Biochemist: The target is the MgtE N-terminal domain-containing protein from Vibrio parahaemolyticus: MMIDSSQLQINRKVPHLLAEIIKAIESTEDLSFLKDYQEAQIANILESVNIAYRKRVIEAVPPEKYWTVLNLLRYDTAKHIHQSLNKELQHERLAYITDSELIIFADFLPTEFVDEYLIDQSEESVAHIQQALSYEITKWGDMPSRIF

The starting design is a 93-residue minibinder: EEEEEEEEEFERRRRRDEDEALLRRFGKLLEIMQRIAEYKVAKNGGEAEEILERIRSVPERFSEFRKEREIDPELFREPVKEAISLLEALAEA

Co-folded model of the target and the binder:
């Protein structure tokens, strides 16, 4: 019976991917090969690399994968990475945000963007946003009690 | 033993910082709730106005808690419970 090849590839590819990224950055080569990797692999790399490399890595992630990658990171890491982008790159990626991601990342989104996002929504979309809010706030209500 | 005390103090400070970050994020979610309520007031009128007024009062009570240096963590549970209740009322409006 063959060993699960996806587990073997993940273990082997993460060290190689990290080495490839470091080599590309130090050699001033592009990181377009990241488009061939899954969001979980990219998130793993972002948590592992030196902070100085995070900006180059995240800028090379296709914009349509951006929020999925951030959602796989620790919140503080996601916030710092987003804030490291210039305003043009931030604005481009906001076009891909979903209702759930809007709520999850609300703390570091521009107030005017959130306001406009909410104004332009259908009643169905507003209901989805309210459900996302309920879910997120309920998680916070449980956090302090779970520690005790 | 000194190293153990330093580790415990470092963890307490990290935890306080995390709690403050969560409270800041909670404040942002209250702002979003307020925007949704304002939208419903503009669209449907009257019923959502009472809910909006209640949502606006939560940050003031939350701000009073933050001014106290020795806030019991249990005191943050009431604003969260109120926010959940208001969100349910808003969904029905």
């Amino acid at each position: 019976m063959m060993i699960d090849s996806s587990q073997l590839q993940i273990n082997r590819k993460v060290p190689h991917l990290l080495a490839e990224i470091i080599k590309a950055i130090e050699s001033t080569e592009d990181l377009s090969f990241l488009k061939d990797y899954q969001e979980a692999q990219i998130a793993n790399i972002l948590e592992s690399v030196n902070i100085a490399y995070r900006k180059r890595v995240i800028e090379a992630v296709p914009p349509e994968k951006y929020w999925t990658v951030l959602n796989l990171l620790r919140y503080d890491t996601a916030k710092h990475i987003h804030q490291s982008l210039n305003k043009e790159l931030q604005h481009e990626r906001l076009a891909y945000i979903t209702d759930s991601e809007l709520i999850i990342f609300a703390d570091f989104l521009p107030t005017e963007f959130v306001d406009e996002y909410l104004i332009d929504q259908s009643e169905e979309s507003v209901a989805h946003i309210q459900q996302a809010l309920s879910y997120e706030i309920t998680k916070w209500g449980d956090m302090p009690s779970r520690i005790f | 033993e000194e190293e153990e005390e330093e580790e415990e103090e470092f963890e307490r400070r990290r935890r306080r910082d995390e709690d403050e970050a969560l409270l800041r994020r909670f404040g942002k979610l209250l702002e979003i709730m307020q925007r949704i309520a304002e939208y419903k007031v503009a669209k449907n009128g009257g019923e959502a106005e009472e809910i909006l007024e209640r949502i606006r009062s939560v940050p003031e009570r939350f701000s009073e808690f933050r001014k106290e240096r020795e806030i019991d963590p249990e005191l943050f549970r009431e604003p969260v419970k109120e926010a959940i209740s208001l969100l349910e009322a808003l969904a029905e409006a």

Where do they meet?

Structural biologist: The binder's first helix lies along a helical surface of the target, with hydrophobic Ile103, Leu133, Ile137 and Trp140 flanked by acidic Asp115 and Glu136. Its third helix also reaches target Leu133 and Ile137. All structures and effects here are computed, and none has been confirmed by experiment.

Biochemist: Each trial alters the parent, the best binder so far. What do Met33 to Lys and Arg35 to Lys do?

Structural biologist: They are expected to hurt badly, leaving no reliable binding arrangement. Met33 grazes target Leu133 and Ile137, while Arg35 forms a salt bridge with target Asp115. Lysine may bring charge into a greasy patch at 33, or pair less well at 35.

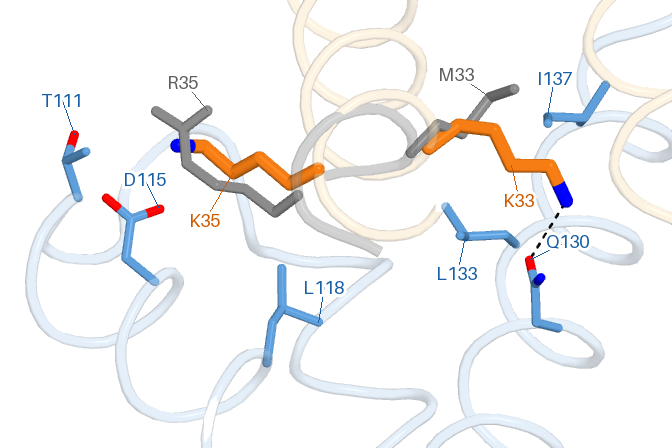
Arg35 to Lys and Met33 to Lys (old side chains gray, new orange) near target Asp115, Leu133 and Ile137 (blue). Dashes in these pictures mark polar contacts in a single prediction; a bond that most other predictions lack is treated as absent in the text.

Biochemist: And Leu22 to Ile with Tyr39 to Arg?

Structural biologist: The predicted effect is positive, making this the parent. Leu22 only brushes target Trp140, whereas isoleucine packs against target Arg146 and Ile147. Arg39 keeps tyrosine's contact with target Val126, adding a salt bridge to Glu123 and a hydrogen bond to the Gln121 backbone. Either substitution could be responsible.

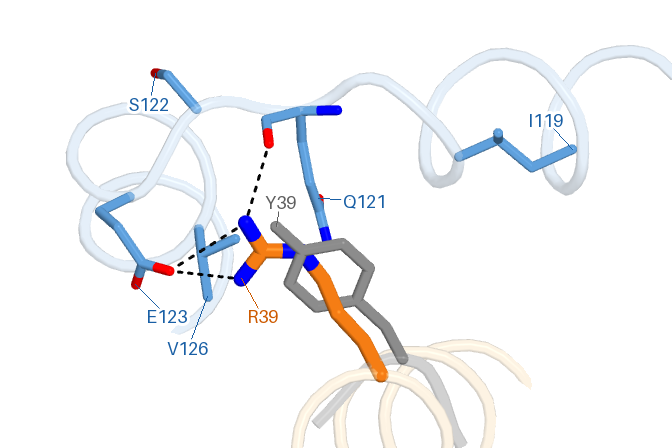
Tyr39 to Arg beside target Gln121, Glu123 and Val126.

Biochemist: What about Lys40 to Ala, Pro73 to Asp and Phe76 to Leu?

Structural biologist: That is computed to be strongly unfavorable. Pro73 loses its packing on target Ile147 and Phe148, and the other two lose light contacts. The binder shifts, and its Ala83 and Ile84 leave target Ile137.

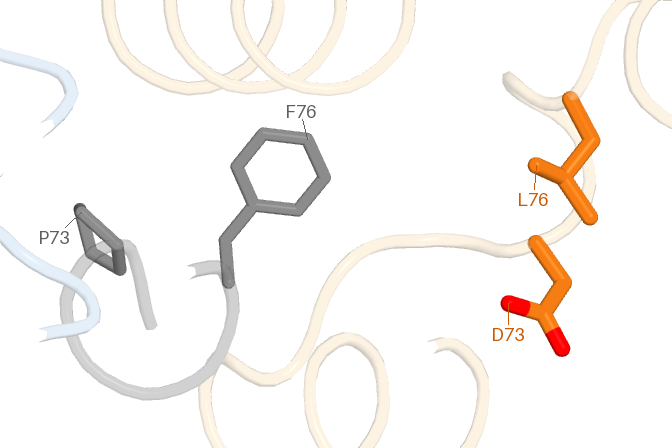
Pro73 to Asp and Phe76 to Leu, with the old binder laid onto the new pose.

Biochemist: Suppose Pro73 to Asp comes with Glu5 to Ala instead?

Structural biologist: The predicted effect is about neutral, so the parent stays. Position 5 is off the interface, and Asp73 settles against target Pro144. That points to the substitutions at 40 or 76 in the previous trial.

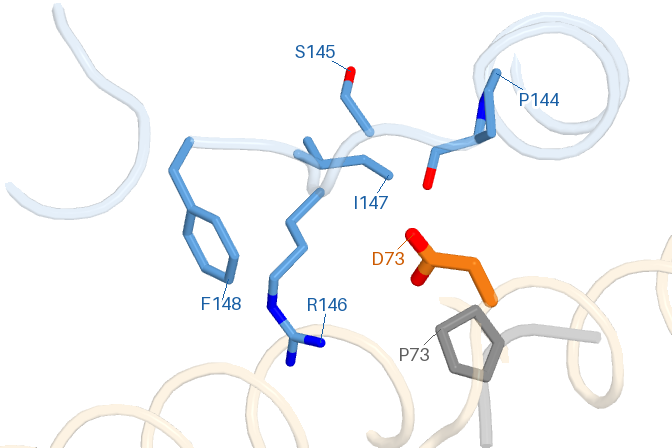
Pro73 to Asp beside target Pro144, Ile147 and Phe148.

Biochemist: How do Leu29 to Gln, Met33 to Leu and Val41 to Ala fare?

Structural biologist: They are expected to help, and all carry forward. Gln29 retains leucine's packing on target Ile103, Leu133 and Ile137, and its amide hydrogen-bonds to Trp140, which may suit a partly buried position. Leu33 rests on target Leu133 as methionine does, and position 41 makes no contact. Binder Asp19 also gains a salt bridge with target Arg146.

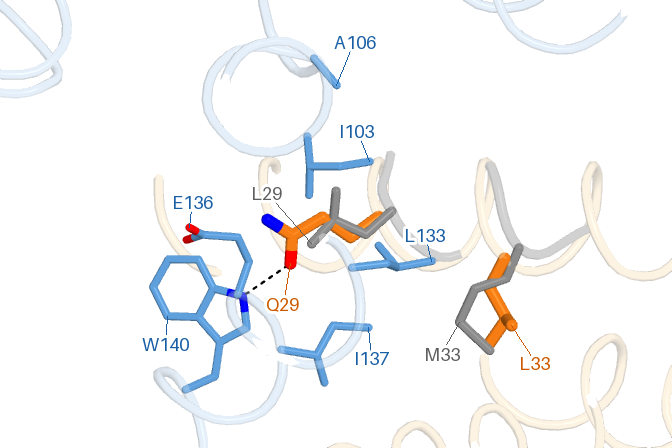
Leu29 to Gln and Met33 to Leu near target Ile103, Leu133, Ile137 and Trp140.

Biochemist: And Arg16 to Gln, Lys28 to Ala, Ile84 to Leu and Ala91 to Ser?

Structural biologist: The combination is computed to be favorable and becomes the parent. On the third helix, Leu84 adds target Ser134 to its contacts with Ile137 and Thr138, while Ser91's hydroxyl bonds to target Gln130. Ala28 gives up a hydrogen bond to target Thr111 but still packs on Ala106 and Asp107. Position 16 has no steady partner. The credit cannot be divided.

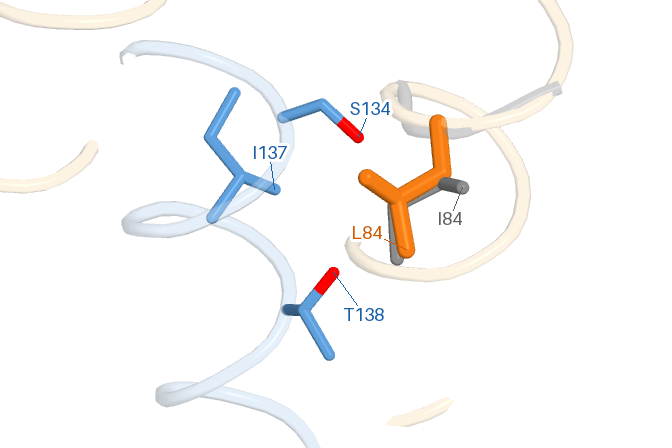
Ile84 to Leu against target Ser134, Ile137 and Thr138.

Biochemist: What follows from Arg14 to Asn, Leu33 to Met, Asp72 to Leu and Leu87 to Phe?

Structural biologist: A strongly negative predicted effect. Asn14 removes a positive charge near target Arg74, Leu72 trades target Phe148 for Ile147, and positions 33 and 87 keep their partners. Binder Phe26 and Gln29 lose target Ile137, perhaps because the bulkier Phe87 disturbs the fit.

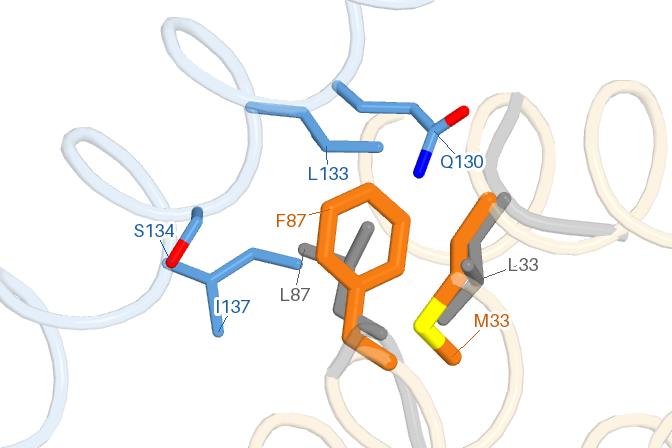
Leu87 to Phe and Leu33 to Met near target Gln130, Leu133 and Ser134.

Biochemist: How about Lys40 to Ala, Phe76 to Leu and Arg77 to Asn?

Structural biologist: These are expected to hurt considerably. Phe76 packs on target Trp140 and Met143, but leucine merely skims Trp140. Arg77 hydrogen-bonds to the target backbone at Gly141 and Met143, which the shorter asparagine does not. Ala40 loses a faint contact with target Gln130.

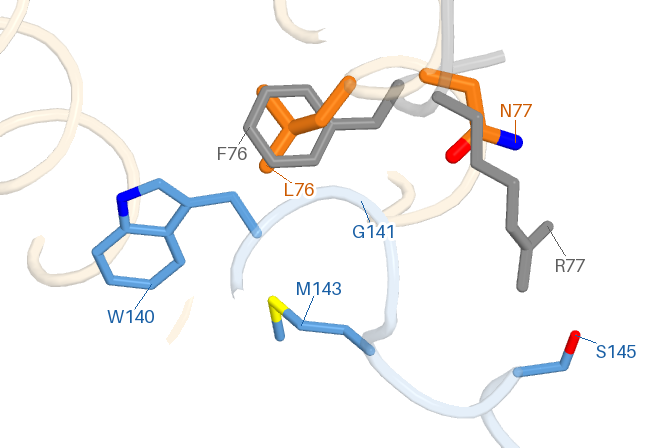
Arg77 to Asn and Phe76 to Leu beside target Trp140, Gly141 and Met143.

Biochemist: And Asp72 to Val with Pro73 to Tyr?

Structural biologist: The pair is computed to be highly unfavorable. In this parent, Pro73 nestles into the target loop from Met143 to Phe148. Tyrosine lies against target Trp140, Gly141 and Phe148 instead, possibly too large for the niche. Val72 has only glancing contact with target Phe148.

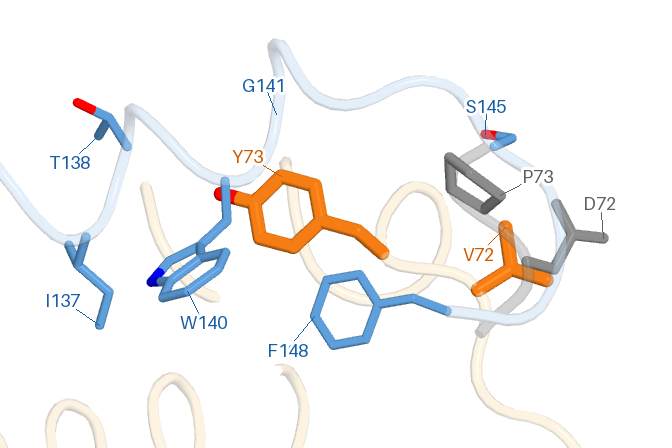
Pro73 to Tyr and Asp72 to Val near target Trp140 and Phe148, with the old binder laid onto the new pose.

Biochemist: What of Ser63 to Ala, Phe65 to Leu and Arg77 to Asn?

Structural biologist: The predicted effect is negative. Positions 63 and 65, on the second helix, make no steady target contact, so Arg77's lost backbone bonds are the likeliest cause, though the binder's own packing could also change.

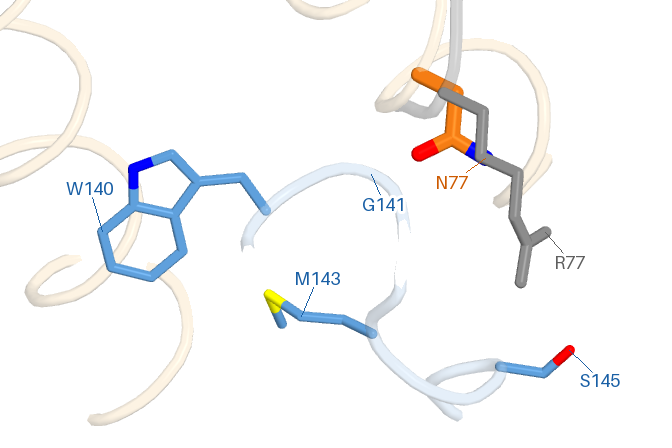
Arg77 to Asn beside target Gly141 and Met143.

Biochemist: And Arg77 to Gln with Leu90 to His?

Structural biologist: Those are expected to hurt substantially. Glutamine leans on target Trp140 without making arginine's backbone bonds, and His90 loses a slight contact with target Gln130. Binder Ile22 and Arg25 also come off target Trp140.

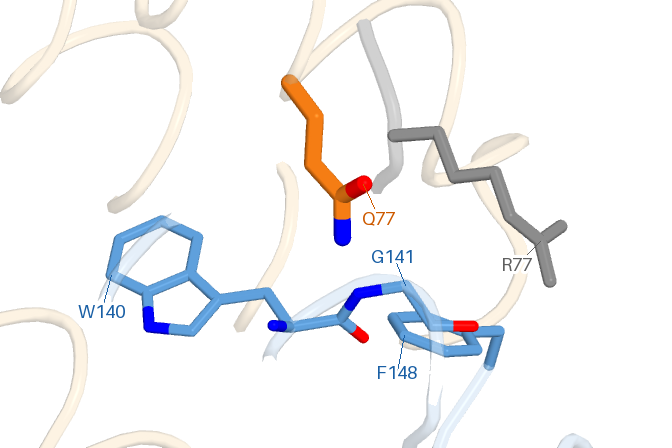
Arg77 to Gln near target Trp140 and Gly141, with the old binder laid onto the new pose.

Biochemist: What happens with Phe26 to Leu, Ile36 to Gly, Pro73 to Trp and Leu87 to Tyr?

Structural biologist: The predicted effect is severely negative, with no dependable placement of the binder. All four normally pack on the target. Glycine removes the side chain facing target Gln130 and may loosen the helix, while the large rings could crowd the interface.

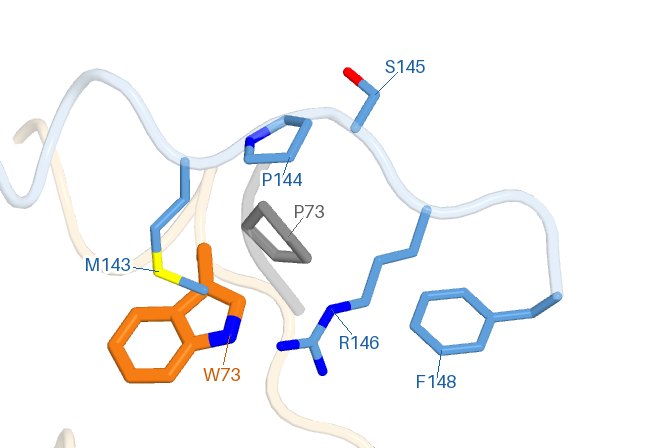
Pro73 to Trp beside target Met143 to Phe148, with the variant laid onto the earlier design's pose.

Biochemist: And Phe26 to Leu with Arg77 to Thr?

Structural biologist: That is computed to be very unfavorable. Leu26 still contacts target Ile137 and Trp140, but short Thr77 scarcely reaches target Gly141. I suspect the missing backbone bonds, although the lost ring may matter too.

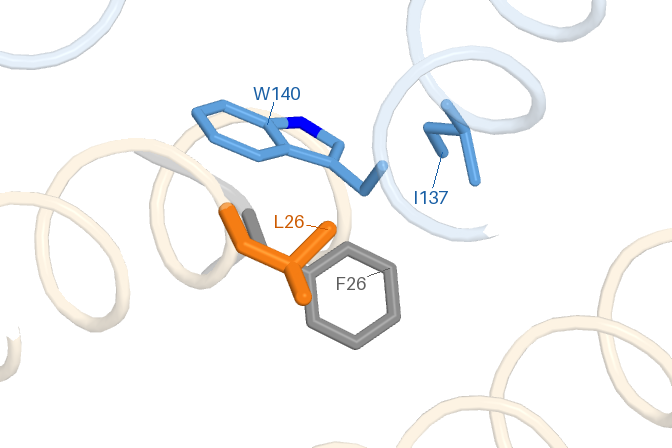
Phe26 to Leu against target Ile137 and Trp140.

Biochemist: What about Arg39 to Lys, Glu70 to Ala, Ile71 to Val and Leu90 to Glu?

Structural biologist: They are expected to hurt markedly, and the binder shifts. Lys39 keeps the bond to the target's Gln121 backbone, but loses arginine's bond to Leu118 and packing on Val126. Val71, in a loop, gives up target Met143 and a backbone bond to Arg146. Positions 70 and 90 lose marginal contacts.

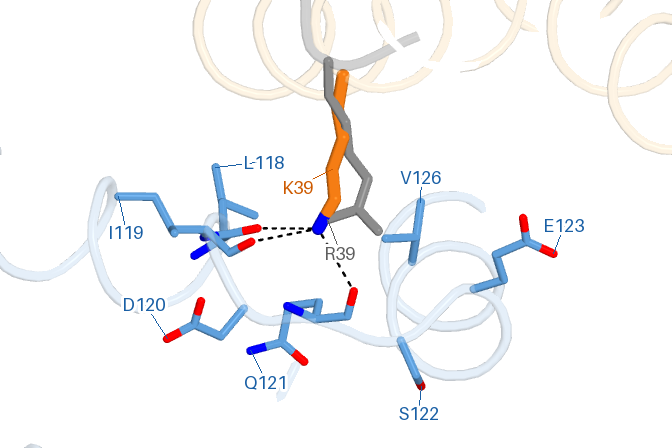
Arg39 to Lys near target Leu118, Gln121 and Val126.

Biochemist: And Glu74 to Leu, Arg77 to Lys, Val80 to Ile and Ala83 to Pro?

Structural biologist: The predicted effect is strongly negative. Lys77 preserves the charge but not the backbone bonds, which probably need arginine's reach and forked tip. Leu74 loses a hydrogen bond to target Ser145, and Ile80 moves off target Ile137. Pro83 retains its contact but may strain the helix.

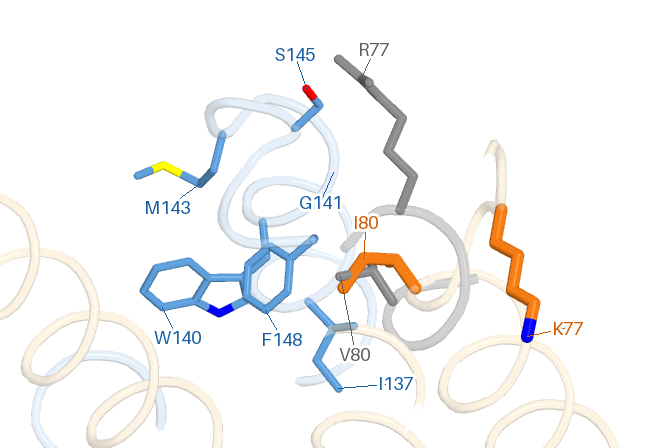
Val80 to Ile and Arg77 to Lys near target Ile137, Trp140, Gly141 and Met143.

Biochemist: Which design is best overall?

Structural biologist: The parent from the sixth trial, with a confidently modelled interface and far better predicted binding than the start: EEEEEEEEEFERRRRQDEDEAILRRFGAQLEILQRIAERKAAKNGGEAEEILERIRSVPERFSEFRKEREIDPELFREPVKEALSLLEALSEA

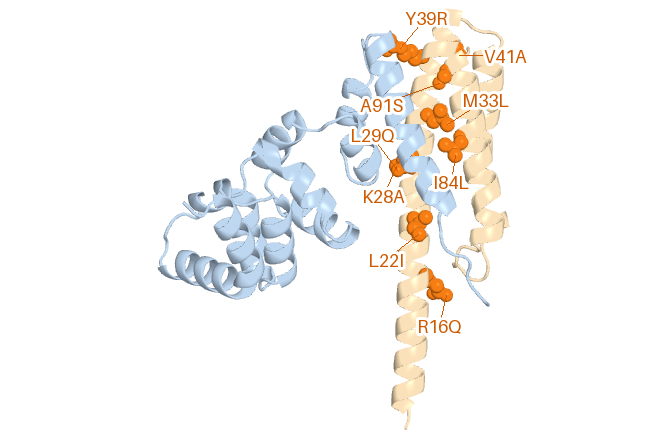
The final complex, with the target pale blue, the binder pale orange and changed side chains as orange spheres.

Biochemist: So what does this target want?

Structural biologist: The predictions favor hydrophobic binder side chains over target Leu133, Ile137 and Trp140: Phe26, Leu33, Phe76, Val80, Leu84 and Leu87, with Gln29 supplying hydrogen bonds among them. They favor arginine at 39 and 77 to grip target backbone, Arg35 and Asp19 opposite target Asp115 and Arg146, and compact Pro73 against the loop. They disfavor replacing Arg77, putting charge at 33, shrinking Phe76, or placing large rings at 73 and 87. Since every trial combines substitutions, each individual preference remains an inference.